Side-chain changes in a nanobody designed against a Curtissbacteria peptidase-domain protein

The target was the peptidase S24/S26A/S26B/S26C domain-containing protein from Candidatus Curtissbacteria.

Target sequence: MRLLPFSRFIVHEHSMIPAYKPGDHVLTFNWSLPRVGDVVVFMQQGKSFIKRIEKVENGEVFISGDNKKESAKFSPIDQKDIIGKVIFRY

Starting nanobody (VHH), numbered sequentially along the chain: EVQLVESGGGLVQPGGSLTLSCAASGFTFSNYVMAWYRQAPGKKRELVAGVLPNGNAIYMDSVKGRFTISRDNAKNSVYLQMNSLRAEDTAVYYCAAMSLSPSGPDYWGQGTLVTVSS

Backbone model:
């Protein structure tokens, strides 16, 4: 469980268009278990990313971007790499 | 000057109810996530519930179904309705404000004691 229950991020990527656009601020709640359909922020290679959970299986979390113009496939991530669930956009 | 003033704490029997209130002043209330935390003796302060500016609430699993957080933006106030109280709910309860602004500070109240005595 993360030290702080809430975190703030600025969206810089295009993978969640139209729901989340570059420049949007998001608030995460960091003390919940990941569930299918949640939008989450996670860390990869020193960067944060925003994606939607498609499936959770044996501690592996399968994610995708909402922007269907993206063809990139993402490897499953470990649940402990998730910073939190997006609960507010502003 | 920012103030968060809690009230409504007291002694209650198991299964009882209390309502905590928090009166806020000195900041733009609608720009803050409001929350209740609690700290039992010898334990770390822990989140109980939070309420977003739009009124949506989040709850820790230990209190979900028993506690209800709400806010009244016109009165700059936050409430915690605590039902079906248990001995493990005994703690000092703190009102807290977390800014949505990148550099905004968090604020804390002085705390109000809730004792659930069997």
């Amino acid at each position: 469980m993360r030290l702080l229950p809430f975190s703030r991020f600025i969206v810089h990527e295009h993978s969640m268009i139209p729901a989340y656009k570059p420049g949007d601020h998001v608030l995460t709640f960091n003390w919940s278990l990941p569930r299918v359909g949640d939008v989450v922020v996670f860390m990869q290679q020193g960067k944060s990313f925003i994606k939607r959970i498609e499936k959770v299986e044996n501690g592996e979390v399968f994610i995708s971007g909402d922007n269907k113009k993206e063809s990139a496939k993402f490897s499953p991530i470990d649940q402990k790499d998730i910073i939190g669930k997006v609960i507010f956009r502003y | 000057e920012v103030q968060l003033v809690e009230s409504g704490g007291g002694l209650v029997q198991p299964g009882g109810s209390l309502t905590l209130s928090c009166a806020a002043s000195g900041f733009t209330f609608s720009n803050y996530v409001m929350a209740w935390y609690r700290q039992a003796p010898g334990k770390k302060r822990e989140l109980v519930a939070g309420v977003l500016p739009n009124g949506n609430a989040i709850y820790m699993d230990s209190v979900k179904g028993r506690f209800t957080i709400s806010r009244d933006n016109a009165k700059n106030s936050v409430y915690l309705q605590m039902n079906s109280l248990r001995a493990e709910d005994t703690a000092v309860y703190y009102c807290a404000a977390m800014s949505l602004s990148p550099s905004g500070p968090d604020y804390w109240g002085q705390g109000t004691l809730v004792t659930v005595s069997s």

All structures were modeled, so every effect on binding is a prediction rather than a measurement.

1. With the starting nanobody as the baseline, the first design changed N to R at position 56 in CDR2, which was predicted to be neutral. N56 had made no lasting contact with the target. R56 lay against target I87 and hydrogen-bonded to its backbone, but also brought a positive charge near target K85. Repulsion may have offset the new contacts, and the change was not kept.

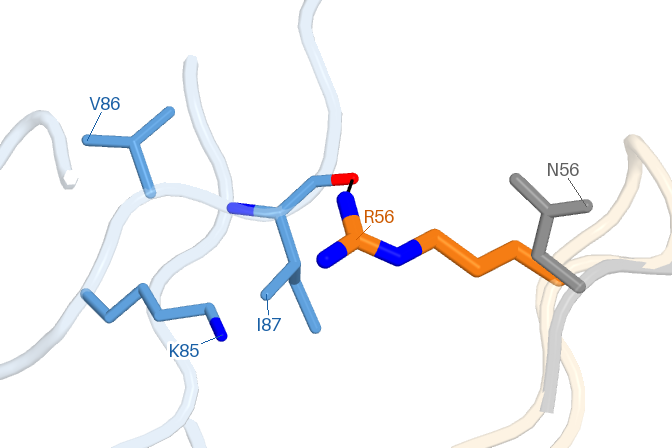
N (gray) to R (orange) at binder position 56, with target K85, V86 and I87 in blue. The close-ups each come from a single predicted structure, whose polar contacts are dashed; the description keeps to bonds found in a majority of the models.

2. Changing I to L at position 58 in CDR2, with S to D at position 99 and L to V at position 100 in CDR3, decreased predicted affinity sharply. In the baseline, binder I58 touched target F6 and F29, S99 formed a backbone hydrogen bond with target R8, and L100 rested on target L27, F88 and Y90. The variant could not be placed reliably on the target, and no single change could be blamed.

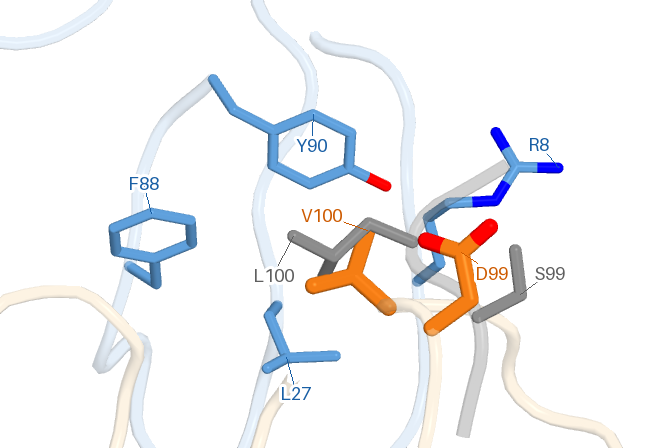
L to V at position 100 and S to D at position 99, with target R8, L27, F88 and Y90.

3. G to W at position 104 in CDR3 left predicted affinity about the same. The glycine had only grazed target R8, and tryptophan, despite its large ring system, found no consistent partner. The backbone hydrogen bond between binder S101 and target R8 disappeared at no evident cost. The baseline was retained.

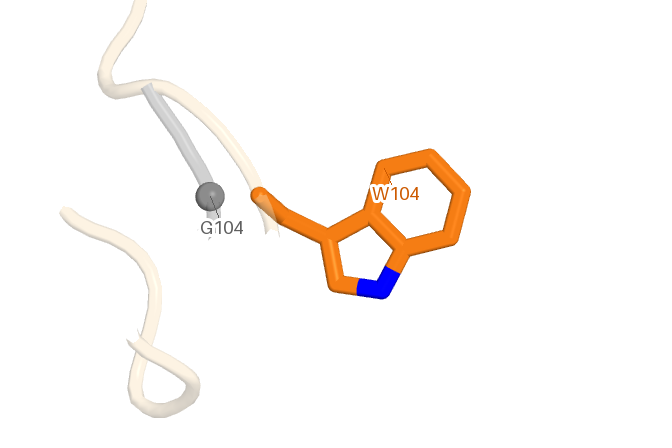
G to W at position 104, with no target residue near enough to be drawn.

4. A design combining L to P at position 52 in CDR2 with M to D at position 98 and P to R at position 102 in CDR3 was far less likely to bind, by the model. Binder L52 had covered target I87 and F88, M98 had met target F6 and L27, and P102 had skimmed target R8 and H25. No dependable complex emerged. A charge on a hydrophobic patch or a proline-induced shift in CDR2 could have been responsible, but the effects were not separated.

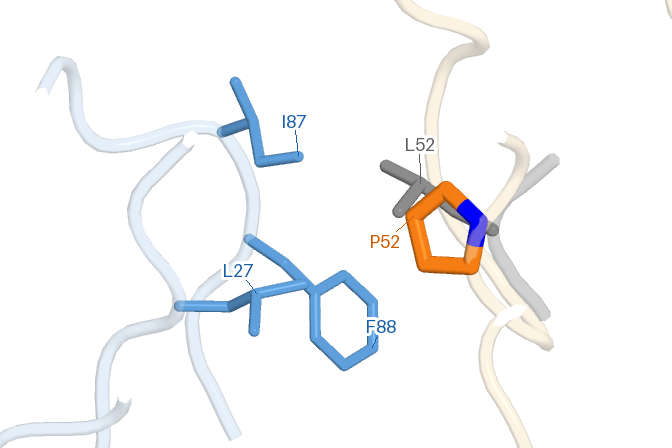
L to P at position 52, with target L27, I87 and F88.

5. P to E at position 102 was predicted to be neutral and was not adopted. The proline had made marginal contact with target R8 and H25, and the glutamate only brushed R8. Although their charges were complementary, no salt bridge appeared.

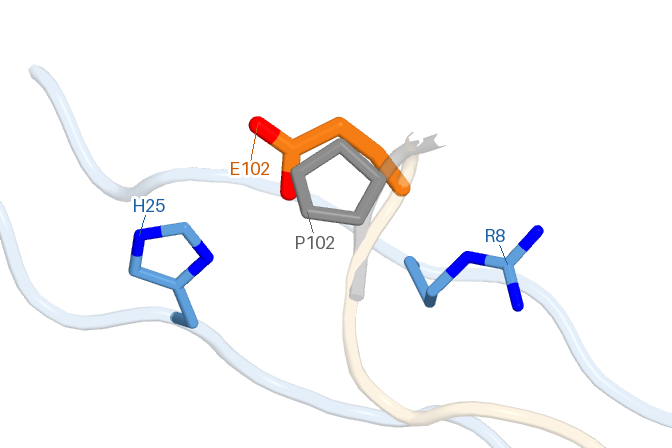
P to E at position 102, with target R8 and H25.

6. L to Y at position 52, made alone, was predicted to be strongly deleterious. Leucine had fitted against the strand residues I87 and F88 of the target, whereas the tyrosine variant had no well-defined binding position. The larger, rigid ring probably could not be accommodated there.

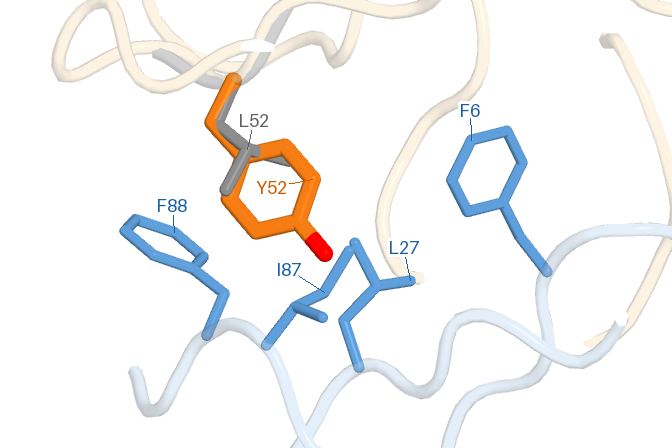
L to Y at position 52, overlaid on the earlier design's pose, with target F6, L27, I87 and F88.

7. With M to Y at position 98 in CDR3, predicted affinity increased. Tyrosine preserved methionine's packing against target F6 and L27, extended it to R8, and hydrogen-bonded to both R8 and the F6 backbone. A ring with a polar tip appeared to suit this mixed surface, outweighing the loss of binder L47's contact with target F6 and binder S101's backbone hydrogen bond to target R8. This design became the baseline.

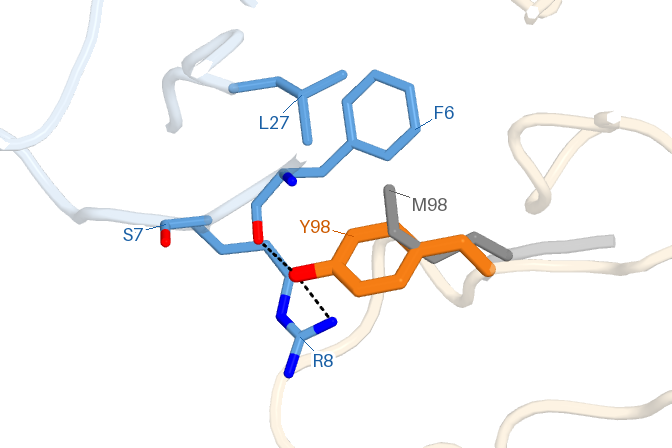
M to Y at position 98, with target F6, S7, R8 and L27.

8. V to Y at position 33 in CDR1 made the nanobody much less likely to bind, by the model. The compact valine had sat against target F6, and no reliable arrangement was found with tyrosine. Crowding was a plausible cause, since binder I58 and Y98 already bordered the same target ring.

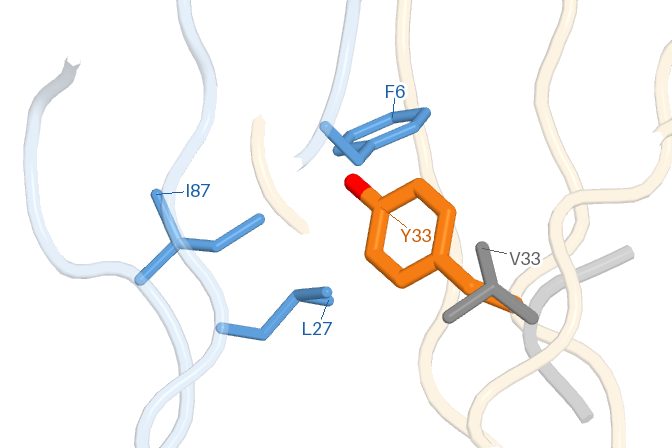
V to Y at position 33, with target F6, L27 and I87.

9. Three CDR3 changes, Y to V at position 98, L to D at position 100 and S to W at position 101, were together predicted to be highly deleterious. The binding geometry became uncertain. Valine lacked the ring and hydroxyl of Y98, aspartate put a charge where leucine had met target L27, F88 and Y90, and tryptophan added bulk near target R8. Any of these could have contributed.

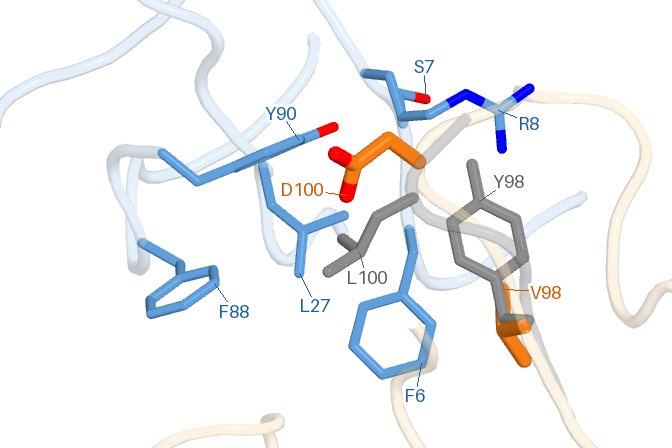
L to D at position 100 and Y to V at position 98, overlaid on the earlier design's pose, with target F6, R8, L27, F88 and Y90.

10. L to R at position 100 produced a large decrease in predicted affinity. Leucine had nestled among target L27, F88 and Y90 and formed a backbone hydrogen bond with Y90, but the arginine variant could not be positioned with confidence. This isolated change suggested that the hydrophobic patch was poorly suited to a long, charged side chain.

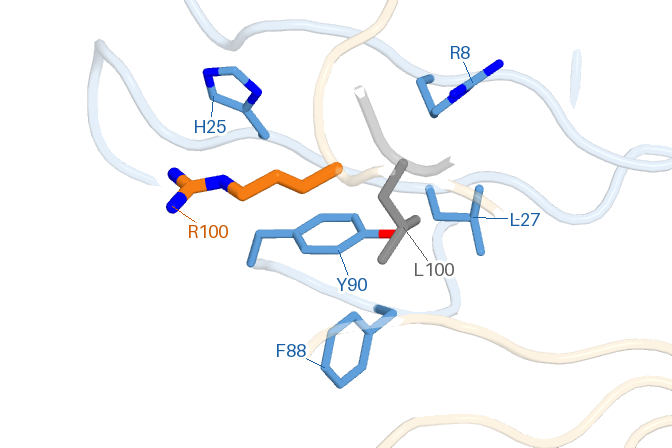
L to R at position 100, with target R8, H25, L27, F88 and Y90.

11. The next design carried L to I at position 52, P to F at position 53 and L to W at position 100, and was far less likely to bind, by the model. All three original residues had converged on target F88, from CDR2 and CDR3, and the variant gave no trustworthy complex. Because the replacements were all hydrophobic, size and shape probably mattered around this ring as well.

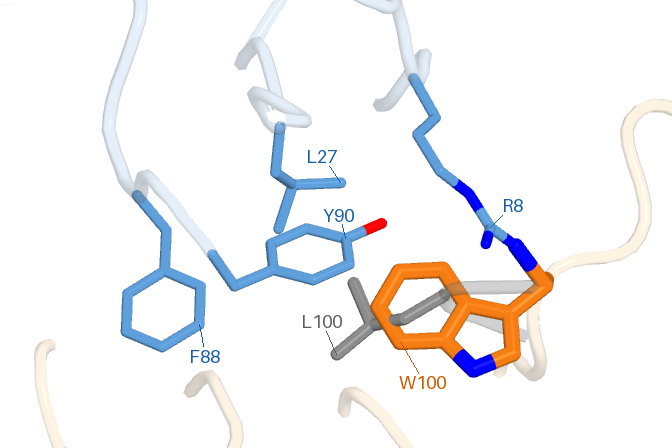
L to W at position 100, with target R8, L27, F88 and Y90.

12. S to N at position 101 in CDR3 was predicted to be beneficial. Serine had scarcely reached target R8, and asparagine only skimmed target R8 and Y90, so its own contacts did not explain the gain. Elsewhere, binder I58, Y98 and P102 gained packing against target I87, P5 and F6, respectively. Binder L47 lost contact with target P5, and Y98 lost both hydrogen bonds. The benefit may have come from this wider resettling, and the design, carrying Y98 and N101, became the baseline.

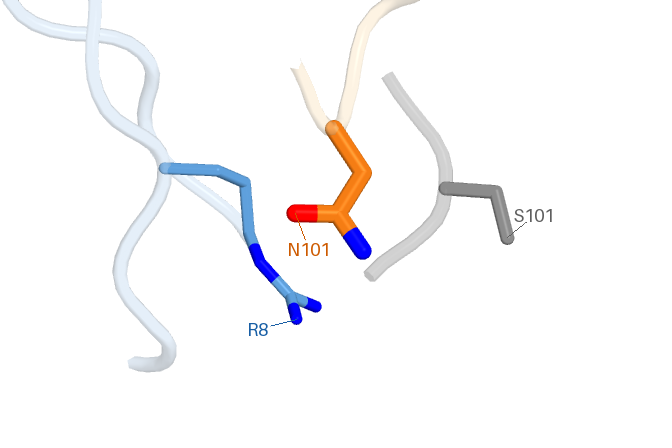
S to N at position 101, with target R8.

13. After a change of I to V at position 58 in CDR2, the nanobody was about as likely to bind, by the model. Valine reached the same target residues as isoleucine, F6, F29 and I87, suggesting that the extra carbon was dispensable. The baseline kept isoleucine.

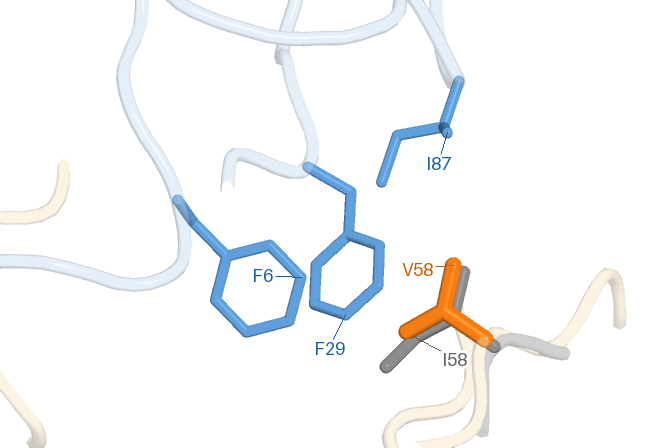
I to V at position 58, with target F6, F29 and I87.

14. N to R at position 56, repeated on the current baseline, decreased predicted affinity. Where asparagine had no stable partner, arginine again met target I87, hydrogen-bonded to its backbone and approached the like-charged target K85. The packing gained by binder I58, Y98 and P102 in design 12 was lost, while the Y98 hydrogen bonds and the contact of binder L47 with target P5 returned. This reversal may explain why a previously neutral change now carried a cost, and it was not kept.

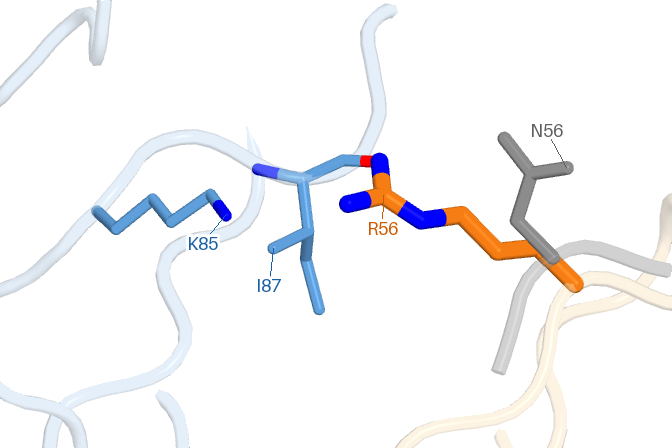
N to R at position 56, with target K85 and I87.

15. N to S at position 31 in CDR1 was predicted to be neutral. Neither side chain engaged the target consistently, as expected for a position outside the interface, and the baseline stood.

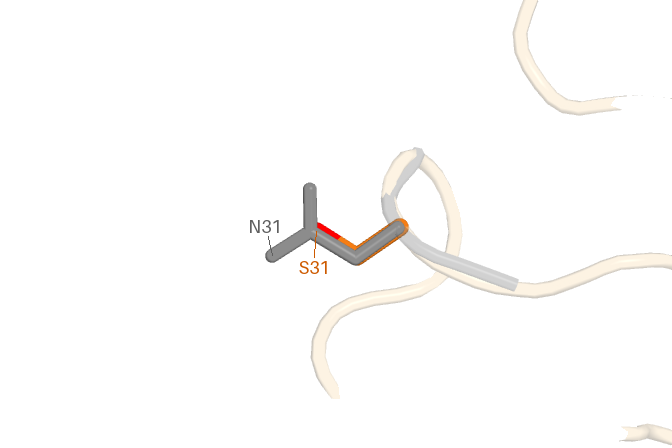
N to S at position 31, with no target residue near enough to be drawn.

16. When P to M at position 53, Y to I at position 98 and P to I at position 102 were combined, predicted affinity decreased steeply. Binder P53 had contacted target F88, Y98 target P5 and F6, and P102 target F6 and L27. The variant had no convincing placement. Removing two prolines may have loosened the loops, and isoleucine may have been a poor substitute for the ring, but neither effect was isolated.

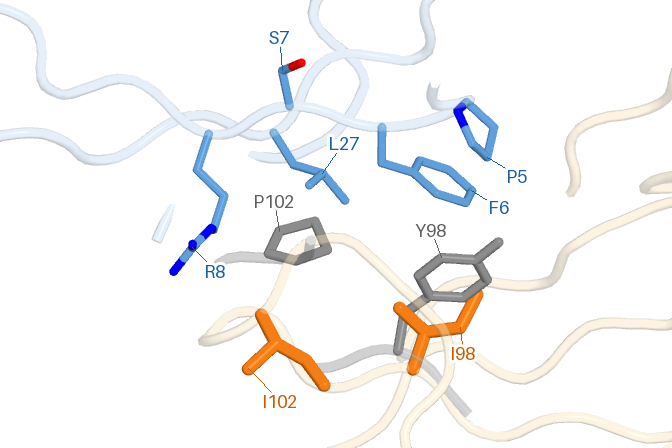
P to I at position 102 and Y to I at position 98, with target P5, F6, S7, R8 and L27.

17. P to W at position 53, Y to V at position 98 and L to V at position 100 were jointly predicted to be severely deleterious. The design added bulk beside target F88 while shortening the side chains that had reached target P5, F6, F88 and Y90. A mixture of crowding and gaps was possible, although the complex was too uncertain to show it.

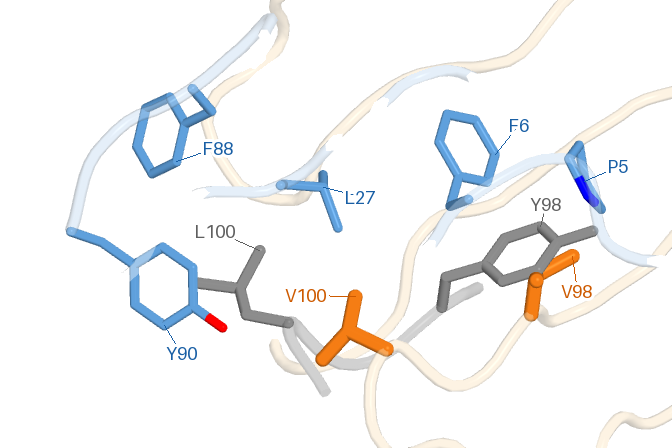
L to V at position 100 and Y to V at position 98, with target P5, F6, L27, F88 and Y90.

18. L to E at position 100 left the nanobody much less likely to bind, by the model. Leucine had lain against target F88 and Y90, with a backbone hydrogen bond to the latter, and glutamate yielded no credible bound structure. Together with design 10, this suggested that the aromatic patch disfavored a charge of either sign.

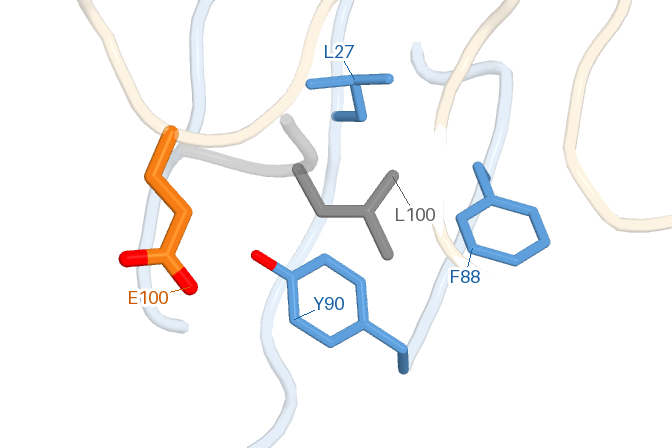
L to E at position 100, overlaid on the earlier design's pose, with target L27, F88 and Y90.

19. Three CDR2 changes, L to A at position 52, N to R at position 56 and I to V at position 58, together increased predicted affinity. A52 kept leucine's contact with target F88 but gave up target I87. R56, unlike asparagine, leaned on I87, now without the close approach to target K85 or the backbone hydrogen bond. V58 retained target F6, F29 and I87. Smaller neighbors may have let arginine settle more favorably, but no single change could be credited. All three were kept.

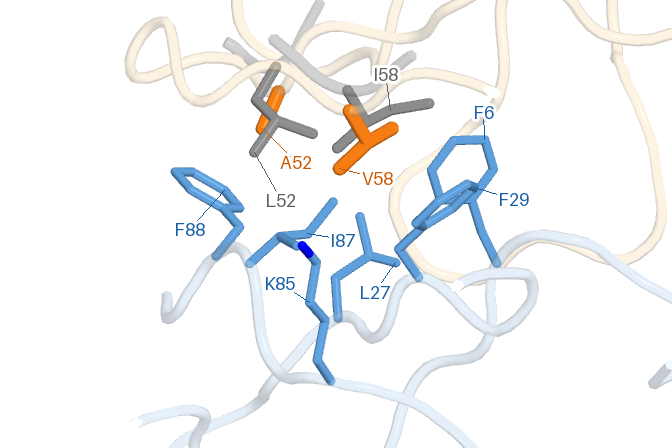
I to V at position 58 and L to A at position 52, with target F6, L27, F29, K85, I87 and F88.

Design 19 was the best overall, differing from the start by A52, R56, V58, Y98 and N101. Its interface was modeled with confidence, and its predicted affinity was far higher than that of the starting nanobody.

Final sequence: EVQLVESGGGLVQPGGSLTLSCAASGFTFSNYVMAWYRQAPGKKRELVAGVAPNGRAVYMDSVKGRFTISRDNAKNSVYLQMNSLRAEDTAVYYCAAYSLNPSGPDYWGQGTLVTVSS

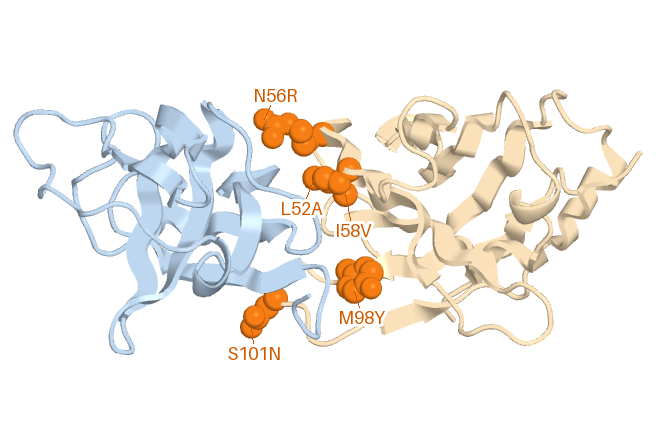
The final complex, with the target in pale blue, the binder in pale orange and the side chains that differ from the start as orange spheres.

The predictions favored a binder that covered the target's hydrophobic strand surface with closely fitting side chains. Binder V33, V58, Y98 and P102 surrounded target F6, while binder A52, P53, N54 and L100 gathered around target F88. L100 also held target Y90 through packing and a backbone hydrogen bond. The binder's framework contributed too, with L47 against target P5, F29 and W31, and M60 against W31.

In CDR3, the model preferred tyrosine at 98, leucine at 100 and asparagine at 101, which hydrogen-bonded to target R8 in the final complex. In CDR2, it accepted isoleucine or valine at 58, and favored arginine at 56 only alongside the smaller A52 and V58. Changes to S31, E102 and W104, made where contact was slight or absent, offered no predicted gain. The predictions argued most clearly against a charge at 100 and a bulky tyrosine at 33 or 52. Designs that replaced P53 or put aspartate, valine or isoleucine at 98 were also strongly disfavored, although those changes were only examined in combination with others.